# Shaping a Nanobody Interface Against GpW

A tyrosine on a helix of GpW, a protein from Alphaproteobacteria, was the landmark of this binding site. It formed a hydrophobic patch with leucine, isoleucine and methionine side chains, beside a strand that offered glutamates and exposed backbone groups. A nanobody directed at this surface was varied by substitution, and each candidate was built from and compared with the incumbent, the best design up to that point. All structures and binding effects described here, however reasonable they seem, were computed rather than measured.

Target sequence: MSISSIIQIGGEDVDINAPCDVVTALKKRLIAVASGSSELIIRMGGEEVTFSKANVTQLKSLIADYEGQCARANGKGRQGRSRRLRFI

Starting nanobody: QVQLQESGGGLVQAGGSLRLSCAASGNTSSIIYTGWYRQAPGKERELVAGIAVGGKTNYADSVKGRFTISRDNAKNTVYLQMNSLKPEDTAVYYCAVRPTLRGLYSDDYYYWGQGTQVTVSS

Folding the sequences together gives this model.
Amino acid sequence: MSISSIIQIGGEDVDINAPCDVVTALKKRLIAVASGSSELIIRMGGEEVTFSKANVTQLKSLIADYEGQCARANGKGRQGRSRRLRFI
Amino acid sequence: QVQLQESGGGLVQAGGSLRLSCAASGNTSSIIYTGWYRQAPGKERELVAGIAVGGKTNYADSVKGRFTISRDNAKNTVYLQMNSLKPEDTAVYYCAVRPTLRGLYSDDYYYWGQGTQVTVSS
């Protein structure tokens, strides 16, 4: 795996090009974030995103996005052209 | 979808200050990163400053100590306070948002504002 495709989700190395693994890593931390018992930090090279109880809605939105990507990776989204959200 | 409106640009003397605003509307709960970018004539667009969900900021080396990015979540607005302006800061400044993590499939989701001109005279 190249360094450019590996991100850290809560200290765990995850391949961003493996969206189903991204979903698993994000969901693992969702309840602790929503309850306020911990924060979730995601590092991608020089960028760092932090989810806490105050912004759990953004975390849920991110999970939903990667669930869609996971479905496409499994062949579920290939009908038509898989041209999903490029145009918004 | 997210719509962005920049404001606050203008003409200012070197050493002066301006404050840019980027107001977001639409699906703003999906935004995880907002950045200010600038493009001078004949140059490539470059990142100036950004702010992530959670408040972490980053700055280009050329503006560190002079520019400050901040966010007002109640107004869905990101600000760029620009102090000690130099003629080299002259550019069109663009606001952009990213609703997902970076990756192979996510580069196409940047939403861009129309830009606001900043001109710094000597």

Residues were numbered sequentially along each chain, not by an antibody scheme. In the starting model, the nanobody's second complementarity-determining region (CDR2) lay against the target strand. Binder Ala52 and Val53 rested on target Val49, binder Val53 and Gly54 made backbone hydrogen bonds with target Thr50, and binder Lys56 formed a salt bridge with target Glu48.

From CDR3, Leu101 reached into the patch formed by target Ile16, Ile42, Met44, Leu62 and Tyr66. In the same loop, Arg98 paired with target Glu47, Thr100 hydrogen-bonded to target Asp65, and Tyr109 lay against target Arg84 and Leu85.

## The rim of the interface

The first candidate combined Tyr105Leu with Asp108Ser in CDR3, and its predicted affinity was far lower than that of the starting design. Neither original residue had a persistent contact with the target, yet the variant could not be placed on GpW with confidence. Direct contacts therefore did not explain the loss. One or both residues may have helped to shape the loop.

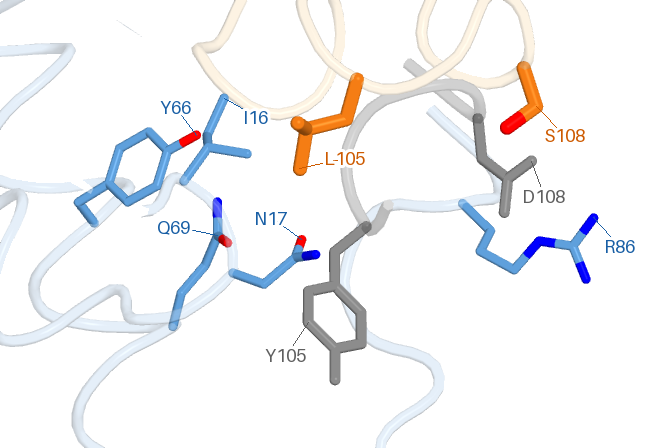
Tyr105Leu and Asp108Ser laid onto the earlier design's pose, with old side chains in gray, new ones in orange, and target Ile16, Asn17, Tyr66, Gln69 and Arg86 in blue. These views use one predicted model apiece and draw its polar contacts as dashes; the discussion ignores those that don't recur across predictions.

Lys56Arg, in CDR2, was expected to reduce affinity. Arginine preserved the salt bridge to target Glu48 and also packed against that residue, so the contacts showed no obvious defect. Conserving the charge was evidently not enough, and the starting design remained the incumbent.

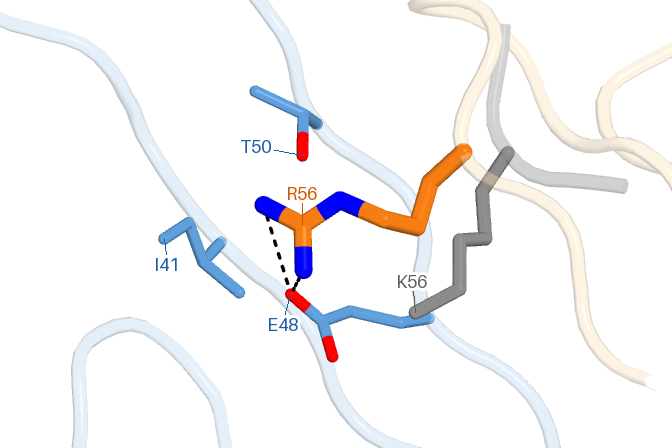
Lys56Arg beside target Ile41, Glu48 and Thr50.

In CDR1, Ser29Asn was predicted to be beneficial. Serine had only grazed Thr57, Gln58 and Ser61 on a target helix, whereas asparagine settled against Thr57. Its longer side chain probably spanned the gap better while staying polar enough for this surface. Elsewhere, binder Arg102 gained packing against target Ile16. This candidate became the incumbent, and Asn29 was carried forward.

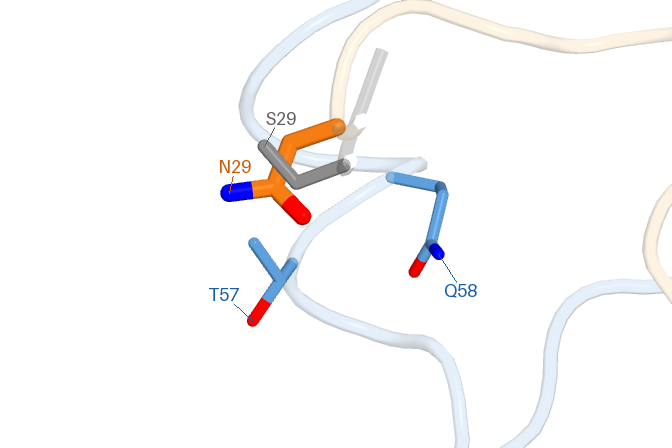
Ser29Asn with target Thr57 and Gln58.

## The hydrophobic face and its borders

Predicted affinity was lower with Ile32Leu, also in CDR1. Isoleucine had bridged target Val49 and Phe51 on the strand and Leu62 on the helix, but leucine retained only Phe51. Binder Val53 also lost its contact with target Gln58, although binder Leu101 gained one with target Ile7. Because the two side chains are isomers, the result pointed to shape: branching close to the backbone seemed to suit this junction. Ile32 was retained.

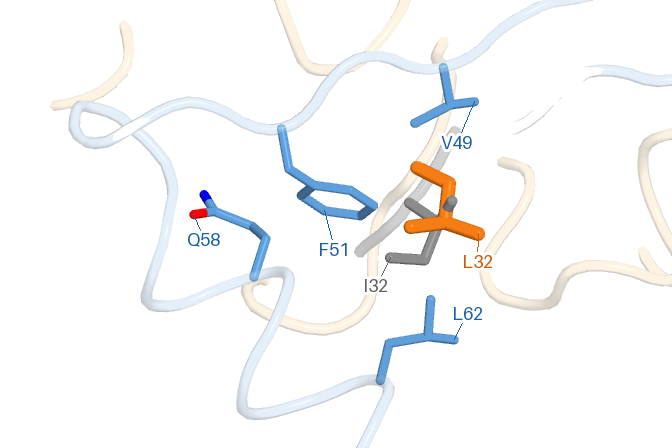
Ile32Leu among target Val49, Phe51, Gln58 and Leu62.

The CDR3 pair Thr100Ser and Tyr105Asn was predicted to be strongly deleterious. In the incumbent, Thr100 only brushed target Leu62, Asp65, Tyr66 and Gln69, and serine kept all of these but Gln69. Position 105 traded a faint contact with target Ser4 for one with Asn17. Again binder Val53 lost target Gln58 while binder Leu101 gained target Ile7. These small shifts did not account for so large a penalty, and neither substitution was kept.

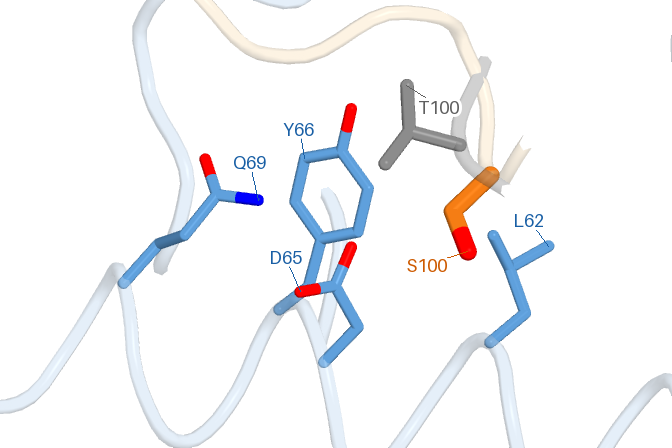
Thr100Ser facing target Leu62, Asp65, Tyr66 and Gln69.

Tyr33Leu in CDR1, together with Arg102Lys in CDR3, gave a lower predicted affinity than the incumbent. Leucine packed against target Glu47, which tyrosine had scarcely reached. Lysine, however, made only glancing contacts with target Ile16, Asn17 and Tyr66, where arginine had lain against Ile16 and hydrogen-bonded to Asn17. A flat guanidinium group can pack and donate hydrogen bonds at once, so its loss was a plausible cause, though the two effects were not separated.

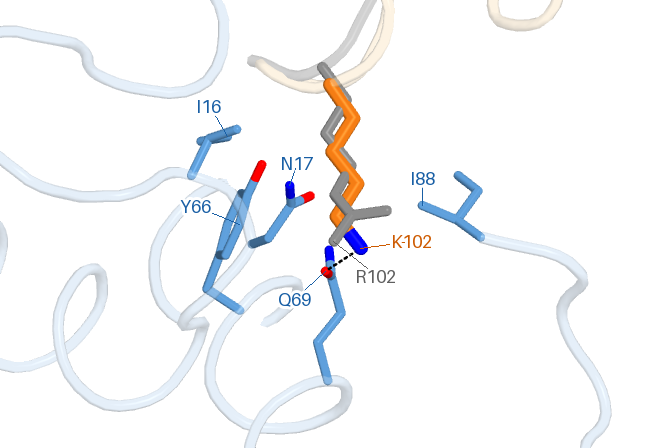
Arg102Lys near target Ile16, Asn17, Tyr66, Gln69 and Ile88.

A candidate carrying Ile32Phe and Arg102Leu was expected to reduce affinity sharply, and it had no reliable bound model. The aromatic ring may have been too bulky for the space among target Val49, Phe51 and Leu62, while a leucine side chain could not reproduce arginine's hydrogen bond to target Asn17. The incumbent was unchanged.

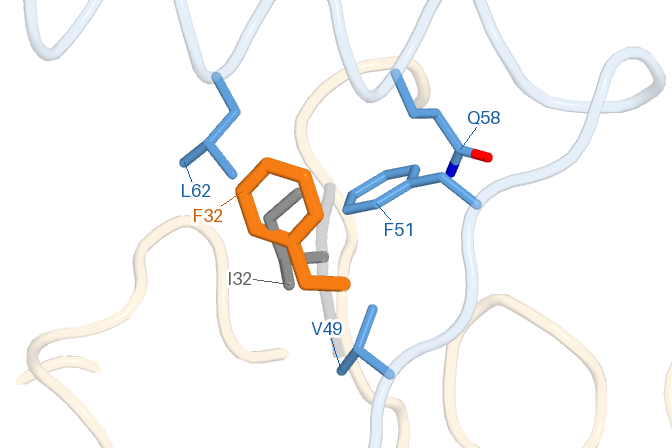
Ile32Phe with target Val49, Phe51, Gln58 and Leu62.

Combining Ile32Val with Gly54Glu was predicted to be severely damaging, and the position of the nanobody was again uncertain. Valine shortened a side chain that had spanned strand and helix. Glutamate added bulk and charge where CDR2 had hydrogen-bonded to the backbone of target Thr50, possibly in a conformation that only glycine adopts easily. Either change could have been responsible, and both were discarded.

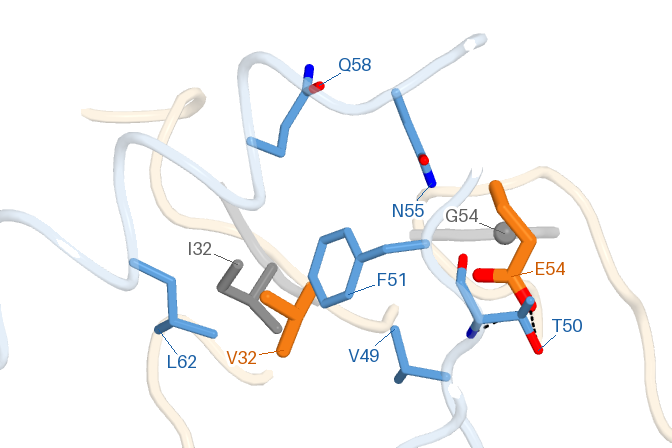
Ile32Val and Gly54Glu alongside target Val49, Thr50, Phe51, Asn55, Gln58 and Leu62.

With Leu101Ala alone, predicted affinity was far lower. Leucine had nestled among target Ile16, Ile42, Met44, Leu62 and Tyr66, with its backbone hydrogen-bonded to Tyr66, whereas the alanine variant yielded no trustworthy complex. A methyl group presumably left much of this hydrophobic patch unfilled. The single substitution marked Leu101 as a likely anchor, and it stayed in place.

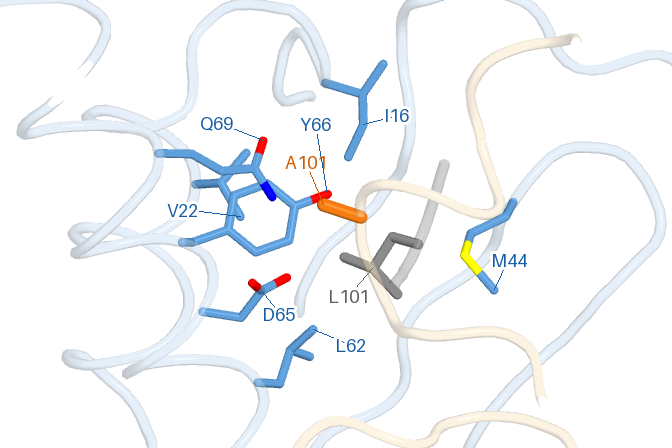
Leu101Ala surrounded by target residues including Ile16, Val22, Met44, Leu62 and Tyr66.

## Along the target strand

Ala52Tyr in CDR2 and Arg98Lys in CDR3 were jointly predicted to be highly deleterious. Alanine had sat against target Val49 and arginine had formed a salt bridge with target Glu47, but no dependable arrangement emerged for their replacements. A tyrosine in the space of a methyl group could have pushed CDR2 off the strand, although a contribution from the shorter lysine could not be excluded.

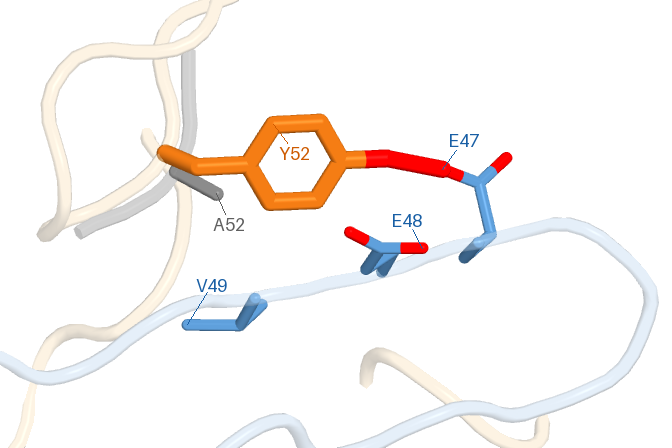
Ala52Tyr next to target Glu47, Glu48 and Val49.

The CDR2 substitution Val53Ile lowered predicted affinity. Like valine, isoleucine contacted target Val49, Phe51, Asn55 and Gln58 and kept the backbone hydrogen bond to Thr50. The contacts thus left the result unexplained, though the extra carbon may have crowded a space that valine already filled.

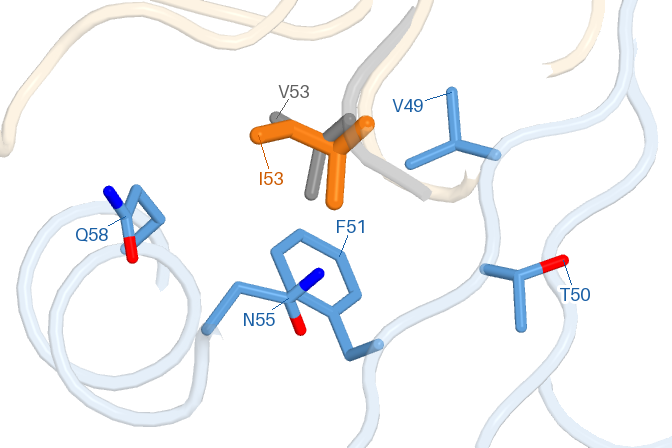
Val53Ile against target Val49, Thr50, Phe51, Asn55 and Gln58.

When Val53Ile was paired with Arg102Leu, the candidate was also expected to reduce affinity relative to the incumbent. Position 53 kept its partners. Leu102 still rested on target Ile16 and made a backbone hydrogen bond to target Tyr66, but the bond to target Asn17 was gone. Since Val53Ile was unfavorable by itself, the loss could not be assigned to Arg102Leu, which at least failed to rescue it.

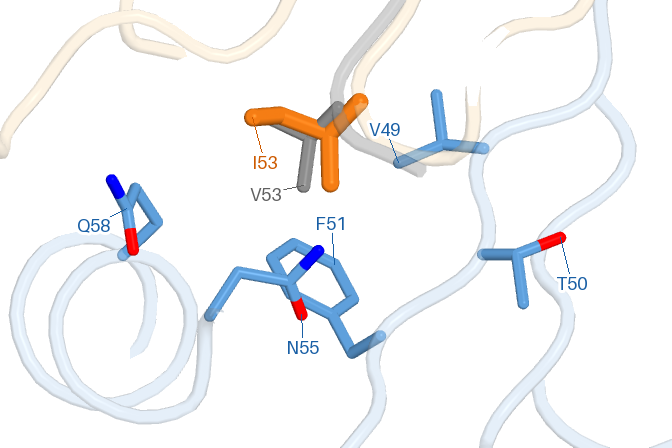
Val53Ile in the double substitution, with target Val49, Thr50, Phe51, Asn55 and Gln58.

## Between helix and strand

Ser30Val, in CDR1, was predicted to be damaging. Serine and valine alike merely skimmed target Ser61, so no change in contacts explained the outcome. Valine may have added nonpolar surface at a polar edge without burying it. Serine was retained.

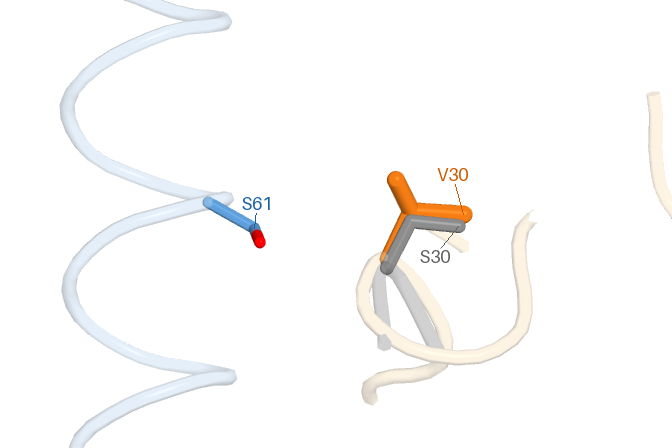
Ser30Val opposite target Ser61.

For Leu101Met, predicted affinity was much lower. Methionine reached all of leucine's hydrophobic partners and added target Ile7, and binder Tyr33 gained a hydrogen bond to target Glu47. However, the backbone hydrogen bond to target Tyr66 disappeared, binder Ile32 lost target Phe51, and binder Arg102 lost target Ile16. Taken with the alanine result, this suggested that the patch needed leucine's branched shape as well as its hydrophobicity.

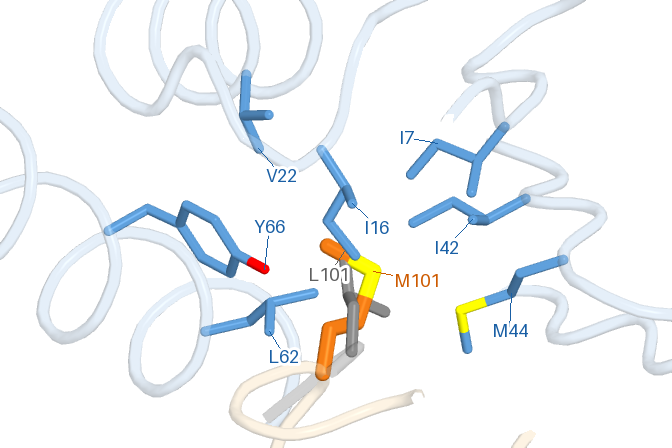
Leu101Met amid target Ile7, Ile16, Val22, Ile42, Met44, Leu62 and Tyr66.

Ile32Gly with the CDR3 substitution Tyr110Phe was expected to reduce affinity greatly, and no convincing binding orientation was found. Glycine removed the side chain that had contacted target Val49, Phe51 and Leu62, whereas Tyr110 had no lasting target contact to lose. Position 32 was the likelier cause, in line with its earlier variants, but this pair could not prove it.

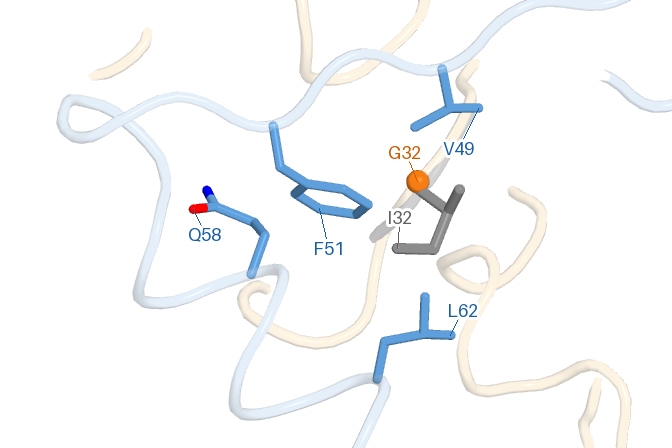
Ile32Gly laid onto the earlier design's pose, with target Val49, Phe51, Gln58 and Leu62.

Tyr33Phe with Tyr110Gly was predicted to be highly advantageous. Where Tyr33 had only grazed target Glu47, phenylalanine packed against Met44, Glu47 and Val49. Removing the hydroxyl plausibly let the ring settle onto this largely nonpolar surface. Gly110, like the tyrosine before it, made no stable target contact, but it may have altered CDR3, so the credit belonged to the pair.

The surrounding contacts also shifted. Binder Lys56 and Asn58 gained hydrogen bonds to the backbone of target Gly46, and binder Thr100 packed against target Tyr66. Binder Gly54 lost its backbone bond to target Thr50, and the salt bridges from binder Lys56 and Arg98 to target Glu48 and Glu47 disappeared. This candidate became the incumbent, with both substitutions carried forward.

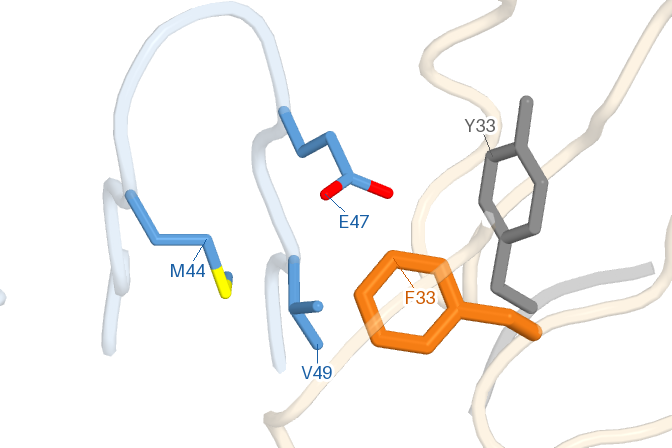
Tyr33Phe with target Met44, Glu47 and Val49.

On that background, Ile32Leu plus Val53Ala gave a far lower predicted affinity. Leucine kept target Phe51 but gave up Val49, Gln58 and Leu62. Alanine preserved the backbone bond to target Thr50 but none of valine's packing. Binder Phe33 also lost target Met44 and Val49, and binder Asn58 lost its bond to target Gly46, suggesting that these contacts supported one another. Neither substitution was adopted.

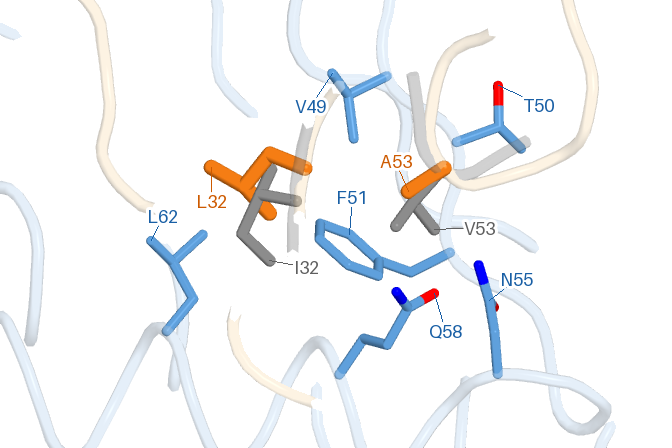
Val53Ala and Ile32Leu with target Val49, Thr50, Phe51, Asn55, Gln58 and Leu62.

## The interface as a whole

The best design carried Ser29Asn, Tyr33Phe and Tyr110Gly. Its predicted affinity was far higher than that of the starting nanobody, and its interface was modelled with confidence.

Final nanobody: QVQLQESGGGLVQAGGSLRLSCAASGNTNSIIFTGWYRQAPGKERELVAGIAVGGKTNYADSVKGRFTISRDNAKNTVYLQMNSLKPEDTAVYYCAVRPTLRGLYSDDYGYWGQGTQVTVSS

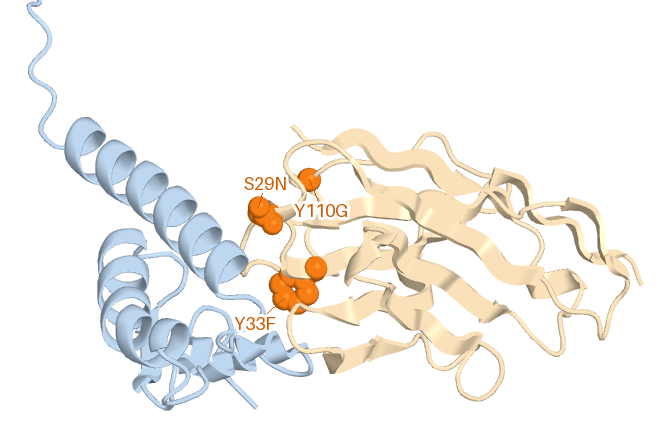
The whole final complex, with the target in pale blue, the binder in pale orange and the side chains that differ from the start as orange spheres.

The predictions favored a binder built around closely fitted hydrophobic side chains. Leucine at binder position 101 occupied the patch around target Met44, Leu62 and Tyr66, while isoleucine at 32 and valine at 53 covered target Val49 and Phe51. Phenylalanine at 33, introduced together with glycine at 110, extended the packing along the strand, where a small alanine at 52 also fitted.

Around this core, the favored design placed Asn29 against target Thr57 and Arg102 against target Ile16 and Asn17. Hydrogen bonds involving backbone linked binder Val53 to target Thr50, binder Lys56 and Asn58 to target Gly46, and binder Leu104 to target Glu47, against which binder Tyr105 also packed. The original salt bridges appeared dispensable in this arrangement.

The predictions argued against changing size or branching at binder positions 32, 53 and 101, even conservatively, and against valine at 30 or arginine at 56. Paired substitutions also suggested caution with bulk at 52 or 54 and with replacing Arg102 or Tyr105. Overall, they favored side chains that matched the shape of GpW's hydrophobic face without displacing their neighbors.